The starting design is an 84-residue helical minibinder that lays its first and third helices against an SRPBCC domain-containing protein from a Bacteroidota bacterium. All structures and binding effects described here are computed, and none has been measured.

Target sequence: MDSNADKEVNIVRIFDAPRELVFKAWTNPEHLKNWYAPQTCKTTIYKFEFKPGGIFHHEVRSTHGGCIFMGEFLEIIEKEKIVYVLRFCDENGKIISASDAQMKGPDETTVTITFEDSEKKTKLTLHQTISEEFAKNEGSYNGWLEILDNLEESIKQN

Starting binder: SETSREVFKLRQKTLDLQDRADRVEKLSREEQLEFREEVEELIGEVDEALAKPGLSPKNRKKLEMLRNALLVFRKRVNKALAAQ

Predicted structure:
């Protein structure tokens, strides 16, 4: 019996920075666009309303094409928690299915980021409502690892 | 580390070129030549970073990915310049 088939993406990273600084990196689209993409992808932020119910509309492009997301923030607790949903959309901003976006996997996922003090550092936990096994096989798990690597370097550039 | 900061800076420079790479056919010939020079210069910087001793496997992989992206940019601009 493979009980791991039900495990969702859960990534824990320790950042050598106070959680105020790590959290701040998520709050400003001019900073976010520099790190919130896999290693060789560029993120363009079309709309960023950092509040519950606010829009998180962005595109992640590689040399081989892009994927457009229509997201919505569900919960934001200052310096502690960010929750947002991601859906695919077309170039006109219309929400579409994963299949219509030529992606495998669910039409919608929820990402939860938590920030906890770990001595003088920050323990960041990222959870996404998608099978971890699936995400590893399709590459998005590695994409998150690269994004979090970029976050770490972005914080050091302050 | 100091090397990881350098790799991140090279990433940012590489991504700064992506918009022009995506629209390279729409650039003037003079702009295309300038862009190609910028791409070649950055490839050189990435190659210098790849040549440094003590490069971790993780940073080497990141640099190789950046180099591959820059090679795509070079191919696109060379194709645009040849199309006249």
């Amino acid at each position: 019996m493979d009980s791991n088939a039900d495990k969702e993406v859960n990534i824990v990273r320790i950042f050598d920075a106070p959680r105020e600084l790590v959290f701040k990196a998520w709050t400003n689209p001019e900073h976010l666009k520099n790190w919130y993409a896999p290693q060789t992808c560029k993120t363009t932020i079309y709309k960023f309303e950092f509040k519950p119910g606010g829009i998180f509309h962005h595109e992640v492009r590689s040399t081989h094409g892009g994927c457009i997301f229509m997201g919505e923030f569900l919960e934001i607790i200052e310096k502690e928690k960010i929750v947002y949903v991601l859906r695919f959309c077309d170039e006109n901003g219309k929400i579409i299915s994963a299949s219509d976006a030529q992606m495998k996997g669910p039409d919608e996922t929820t990402v939860t980021i938590t920030f906890e003090d770990s001595e003088k550092k920050t323990k960041l936990t990222l959870h996404q409502t998608i099978s971890e096994e699936f995400a590893k096989n399709e590459g998005s798990y590695n994409g998150w690892l690269e994004i979090l690597d970029n976050l770490e370097e972005s914080i050091k550039q302050n | 580390s100091e090397t990881s900061r350098e790799v991140f800076k090279l990433r940012q420079k590489t991504l700064d070129l992506q918009d022009r790479a995506d629209r390279v056919e729409k650039l003037s010939r003079e702009e295309q030549l300038e862009f190609r020079e910028e791409v070649e210069e950055l490839i050189g910087e990435v190659d210098e970073a790849l040549a440094k001793p003590g490069l971790s496997p993780k940073n080497r992989k990141k640099l190789e990915m950046l180099r591959n992206a820059l090679l795509v940019f070079r191919k696109r601009v060379n194709k645009a310049l040849a199309a006249q």

Binder helix 1 runs from the target's C-terminal helix, around N150 to Q157, across the N34 to C41 stretch, to strand residues K42 and R61. Helix 3 meets target Q39, T40, T63 and D149. Changes are always to the binder, and each mutant is compared with the parent, the best design so far.

The first mutant is S4H, near the start of helix 1, where serine only grazes target E153. It is predicted to be very damaging, and the binder can no longer be placed reliably. So faint an original contact does not explain the loss.

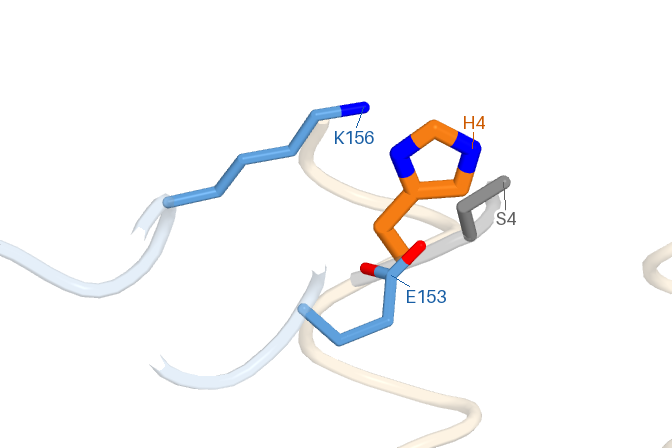
S4H beside target E153 and K156, with the old side chain gray, the new one orange and target residues blue. In every panel, a dashed line is a polar contact in that particular model; the text goes by what most predictions agree on, which may be fewer bonds.

Q12N shortens a helix 1 side chain that brushes target N34. Binding is predicted to weaken sharply, with no dependable pose. Asparagine's poor fit to helices may contribute, but the contacts offer no explanation.

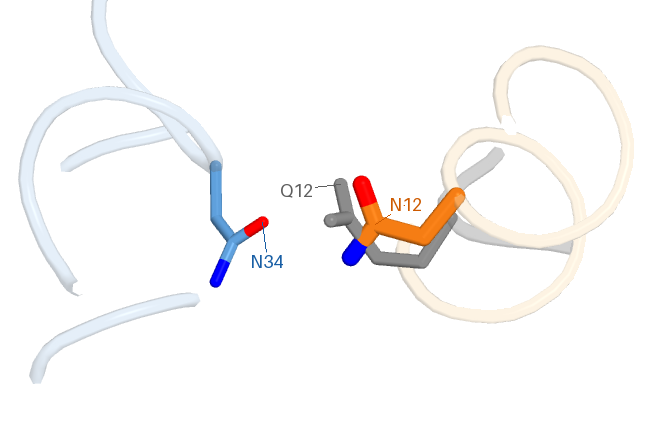
Q12N beside target N34.

F8R/Q18F/D19E/M65F alters four interface residues. F8 lies against target N150, E153, S154 and Q157; Q18 meets target K42 and hydrogen-bonds to the R61 backbone; D19 pairs with target K42; and M65 covers target Q39 and T40. The set is predicted to be very harmful and leaves the pose uncertain. Losing the ring at position 8 is a plausible cause, though nothing is isolated.

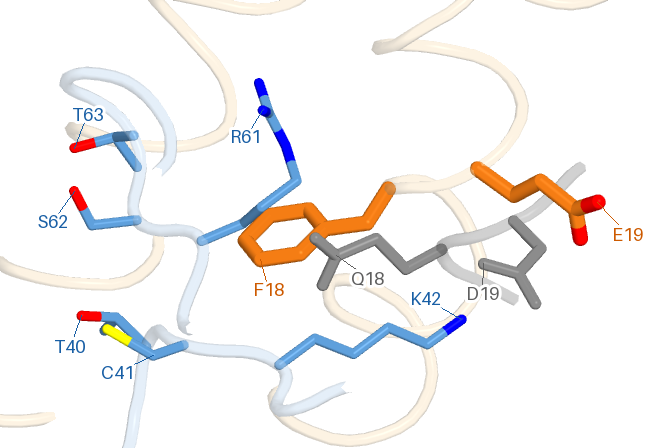
Q18F and D19E with target T40, C41, K42, R61, S62 and T63.

K58N replaces a helix 3 lysine that forms a salt bridge with target D149. The change is predicted to be tolerated. Asparagine hardly reaches D149, which suggests that the bridge adds little.

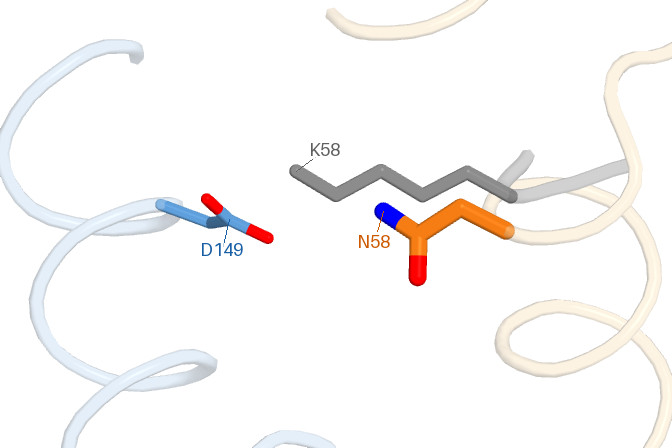
K58N beside target D149.

In R5M/R11Q/K58R/K62E, R5 starts out skimming target E153, K156 and Q157, while R11 hydrogen-bonds to the target backbone at N34, A37, P38, Q39 and C41. Both lysines pair with target D149, and K62 also rests on target Q39. The combination is predicted to weaken binding greatly, and no reliable pose emerges. Losing R11's network or bringing an acid near D149 could each be responsible.

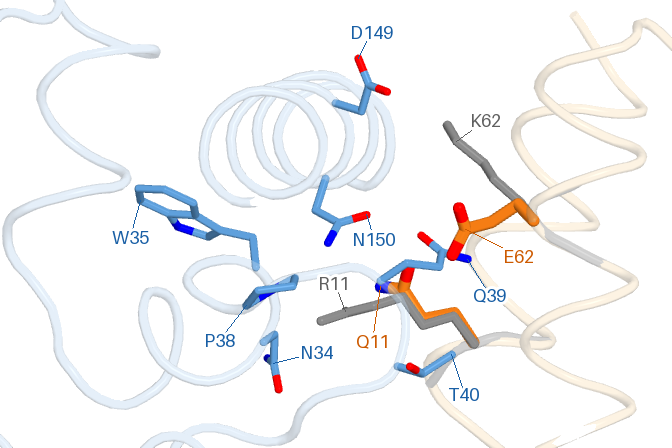
R11Q and K62E, overlaid on the parent's pose, with target N34, W35, P38, Q39, T40, D149 and N150.

K58E reverses the charge of the lysine paired with target D149. Its predicted effect is neutral. Glutamate makes no lasting target contact, and binder Q18 loses its packing against target K42. With both asparagine and glutamate accepted, the position 58 salt bridge looks dispensable.

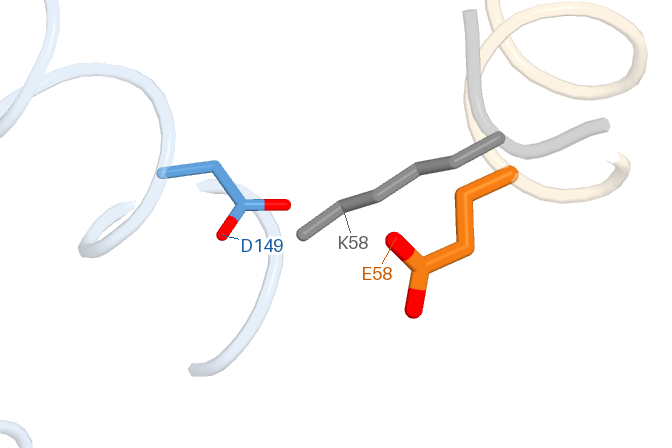
K58E beside target D149.

S4N/R5I/F8Q/L66M changes F8, seated on the target's C-terminal helix, along with S4 and R5, which lightly touch that helix, and L66, which grazes target Q39 and T40. The mutant is predicted to be severely damaging, and its placement is uncertain. F8 is again a suspect, although position 4 has also proved sensitive.

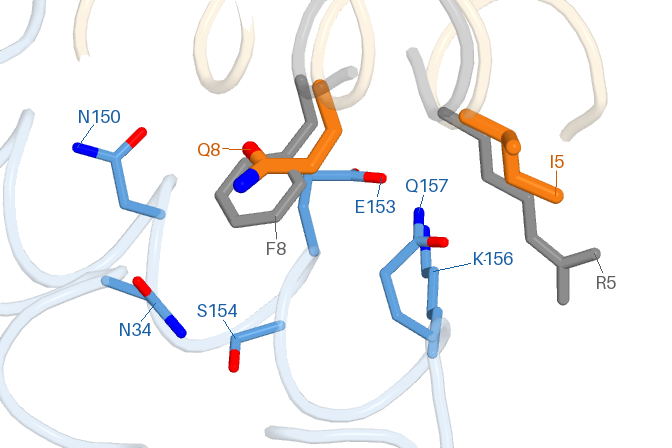
F8Q and R5I, overlaid on the parent's pose, with target N34, N150, E153, S154, K156 and Q157.

Q18F, now alone, replaces the glutamine that touches target K42 and bonds to the R61 backbone. It is predicted to strengthen binding greatly and becomes the parent. The ring spreads over target T40, K42, S62 and T63, and binder D19 gains a salt bridge to R61, while binder L15 shifts from T40 and C41 to K42. Covering the threonine methyls and lysine's aliphatic stem probably outweighs the lost hydrogen bond. The earlier combination containing Q18F evidently masked this benefit.

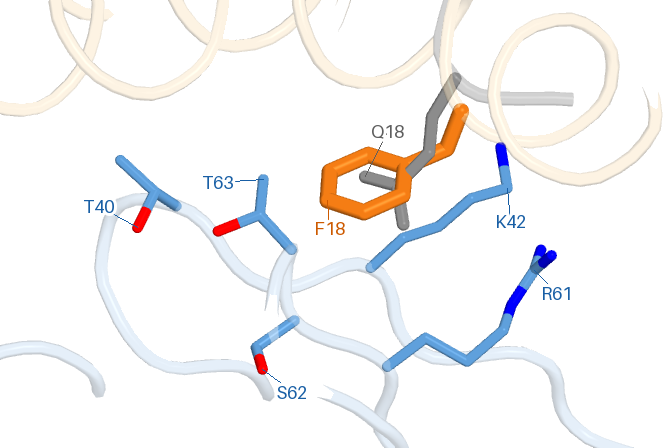
Q18F with target T40, K42, R61, S62 and T63.

F8W enlarges the ring lying against target N150, E153, S154 and Q157. This is predicted to be advantageous and is carried forward. The indole keeps those neighbors and extends to target N34 and W35, plausibly burying more surface. Binder R5 settles against target Q157, while R11 gives up its bond to target P38.

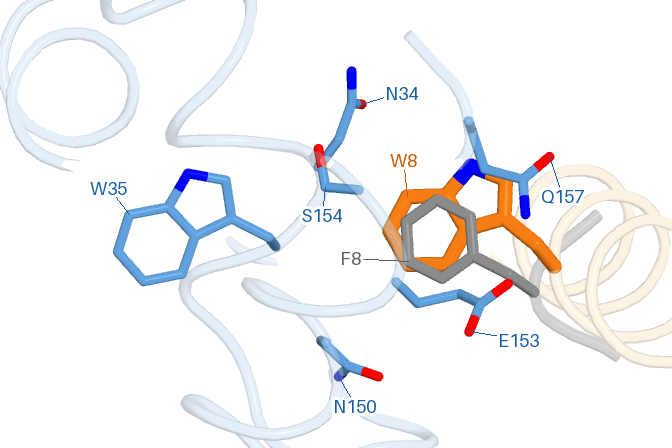
F8W with target N34, W35, N150, E153, S154 and Q157.

R11Q tests the arginine, which in this parent bonds to the backbone of target N34 and Q39 and leans on Q39. The change is predicted to be harmful. Glutamine keeps only a hydrogen bond to target N150, probably because it lacks the reach and the multiple donors needed to span those backbone carbonyls.

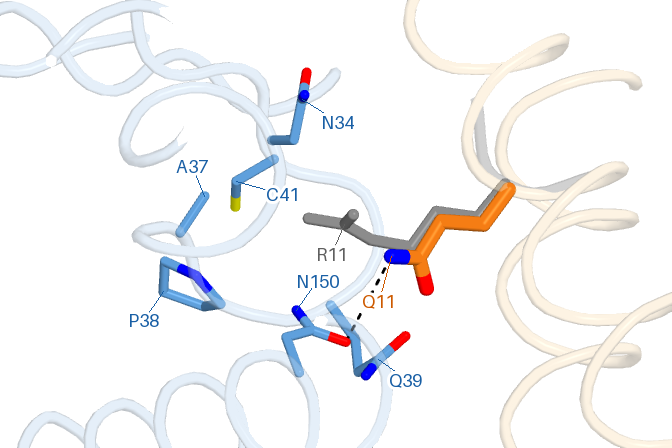
R11Q with target N34, A37, P38, Q39, C41 and N150.

L15V/E38D/M65Q/A69V touches all three helices. L15 contacts target K42, E38 on helix 2 has no steady partner, M65 rests on target Q39, and A69 just reaches target T40 and T63. Together the changes are predicted to be helpful, and all four enter the parent. V15 stays against K42, D38 remains off the interface, Q65 moves to T40, and V69 fits against both threonines. Binder R11 regains backbone bonds to target P38 and C41, and F18 picks up C41. Closer packing around the threonines may explain the gain, but no single change can take the credit.

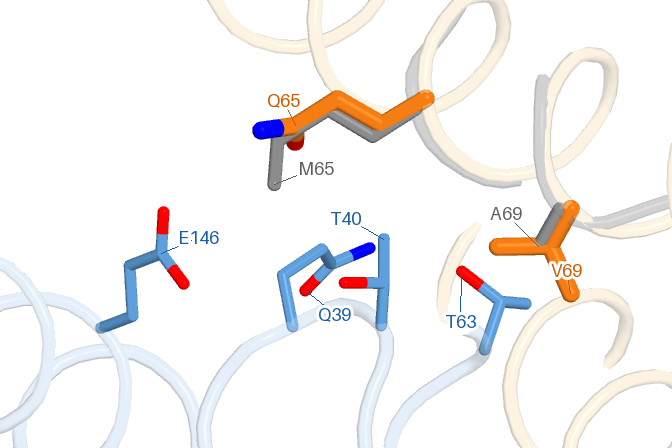
M65Q and A69V with target Q39, T40, T63 and E146.

W8F takes back the indole that spans target N34, W35 and the C-terminal helix. The reversal is predicted to be harmless, and the parent keeps W8. Phenylalanine holds the C-terminal contacts but loses N34 and W35, while binder Q12 closes on N34. Tryptophan's earlier advantage thus seems to depend on context.

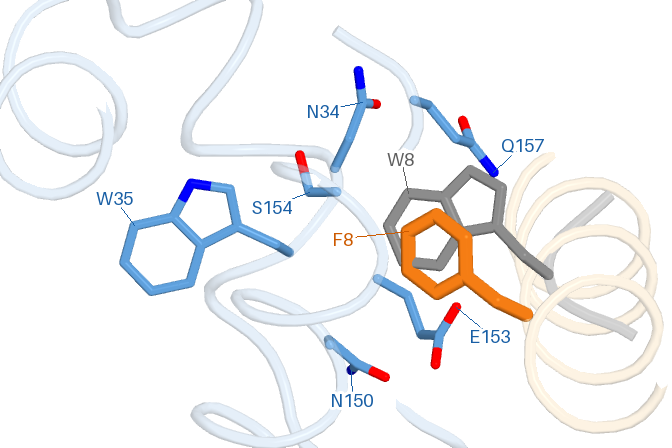
W8F with target N34, W35, N150, E153, S154 and Q157.

S4Q/R5K/K62R/F73I involves R5, now hydrogen-bonded to target Q157, and K62, resting on target Q39, plus S4 and F73, which graze target E153 and T63 respectively. Binding is predicted to weaken markedly. R62 gains a salt bridge to target D149, but K5 loses the hydrogen bond and I73 leaves the target. Binder F18, D19 and V69 also lose contact with target C41, R61 and T63 respectively, so loosening around position 18 may outweigh the new charge pair.

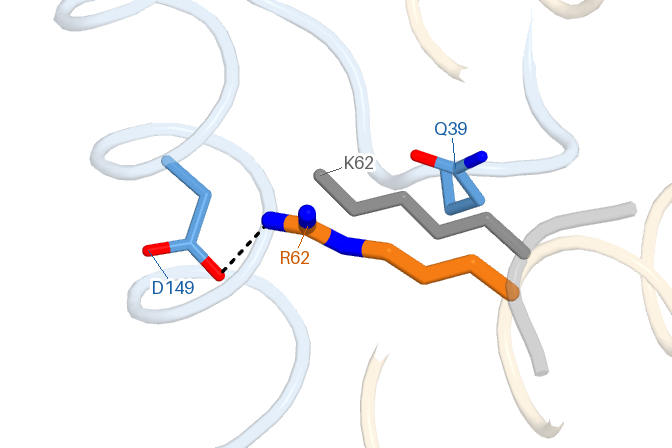
K62R with target Q39 and D149.

V15I/F18Y/D19Y/Q65V changes V15 on target K42, F18 across target T40 to K42 and R61 to T63, D19 paired with target K42 and R61, and Q65 on target T40. The set is predicted to be damaging. I15 and V65 keep their partners, and Y18 adds hydrogen bonds to the T40 and T63 backbone, but Y19 has no stable contact. The lost salt bridges are a likely cause, though not an isolated one.

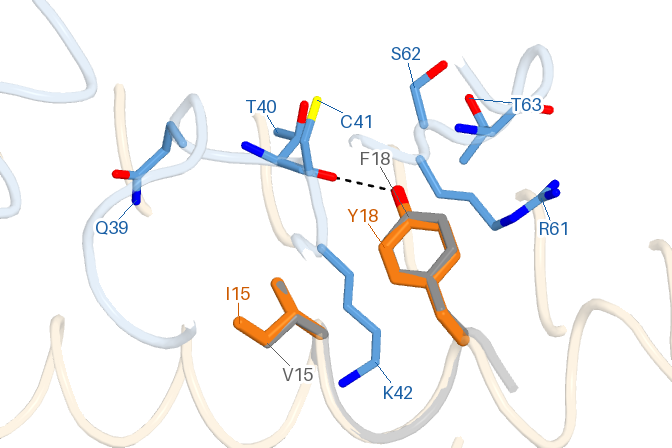
F18Y and V15I with target Q39, T40, C41, K42, R61, S62 and T63.

R5K by itself swaps the arginine that bonds to and lies against target Q157. It is predicted to be tolerated, with no gain. Lysine keeps the packing without the hydrogen bond, so that bond seems minor, and R5K alone is unlikely to explain the earlier loss with S4Q/R5K/K62R/F73I.

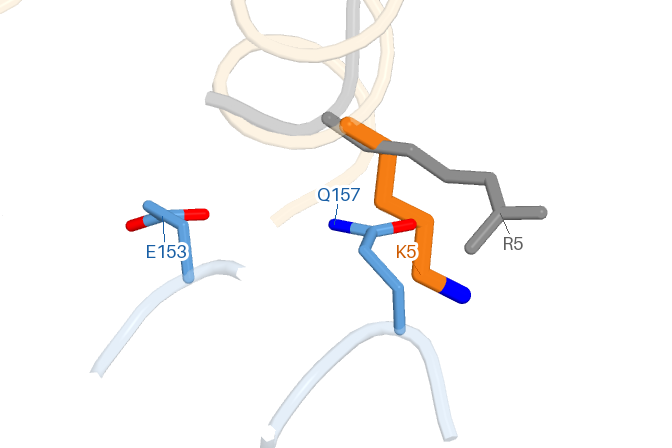
R5K with target E153 and Q157.

Q12I puts a branched hydrocarbon where glutamine brushes target N34. Predicted binding is essentially unchanged. Isoleucine sits against N34, while binder R11 loses its bonds to target P38 and C41, and these effects may cancel. Position 12 evidently needs no amide, so the Q12N loss was probably particular to asparagine or to that earlier parent.

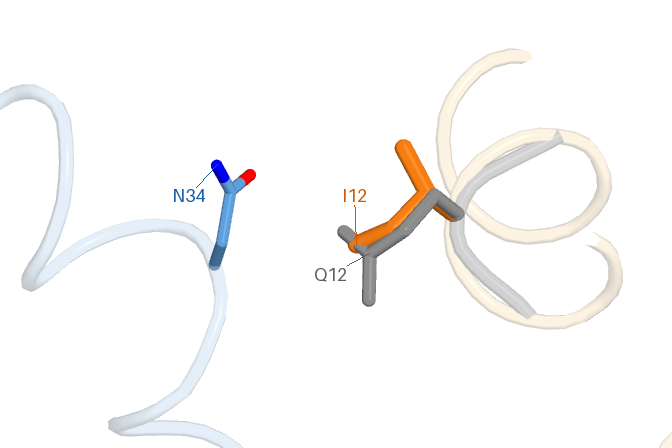
Q12I beside target N34.

R11K/F18Y/K62F/V69A alters R11's bonds to the target backbone between N34 and C41, F18's broad patch, K62 on target Q39, and V69 on target T40 and T63. The result is predicted to be very harmful. K11 bonds only to N34, A69 scarcely reaches the threonines, and binder Q65 loses T40. F62 stays on Q39, and Y18 again bonds to the T40 and T63 backbone. The thinner network at position 11 echoes R11Q, although the blame cannot be apportioned.

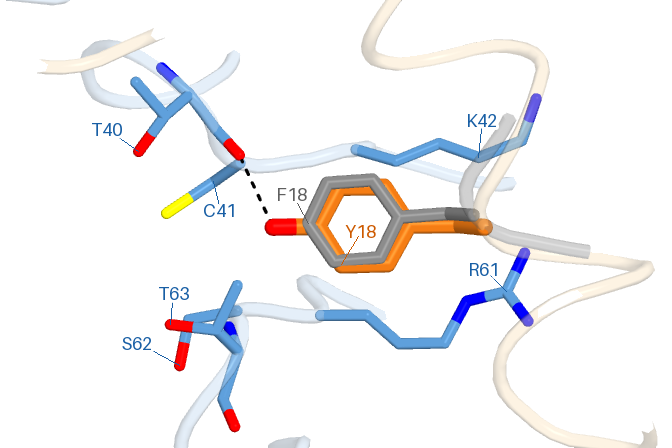
F18Y with target T40, C41, K42, R61, S62 and T63.

S4R lengthens the serine that grazes target E153. It is predicted to be harmless but brings no advantage. Arginine forms a salt bridge with E153 while lying against the like-charged target K156, so attraction and repulsion may offset each other. Bulk alone therefore seems not to explain the S4H result, although the parents differ.

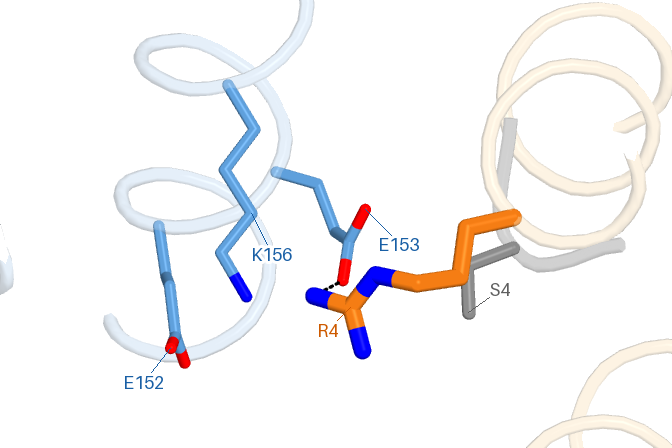
S4R with target E152, E153 and K156.

The best design overall is the start plus F8W/L15V/Q18F/E38D/M65Q/A69V. It has a confidently modelled interface and is predicted to bind far more strongly than the starting design.

Final binder: SETSREVWKLRQKTVDLFDRADRVEKLSREEQLEFREDVEELIGEVDEALAKPGLSPKNRKKLEQLRNVLLVFRKRVNKALAAQ

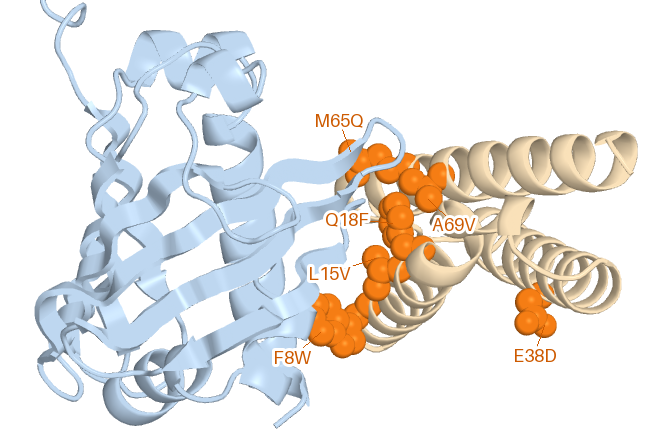
The final complex, with the target pale blue, the binder pale orange and the side chains that differ from the start as orange spheres.

The predictions favor a binder built on three helix 1 positions: phenylalanine at 18, covering the target surface from T40 to T63; arginine at 11, bonding to the target backbone from N34 to C41; and tryptophan or phenylalanine at 8, against the target's C-terminal helix. Supporting these are aspartates at 19 and 22 facing target K42 and R61, and V15, Q65 and V69 around target K42, T40 and T63, though none of these was tested alone. V72 and R76, never varied, also meet target T63.

Binder position 58 accepts a neutral or acidic residue, and new charge pairs with target D149 or E153 bring no evident predicted benefit. The predictions argue against glutamine at 11, histidine at 4 and asparagine at 12. Arginine or glutamine at 8, lysine at 11 and tyrosine at 18 or 19 also call for caution, although they appear only in combinations predicted to weaken binding.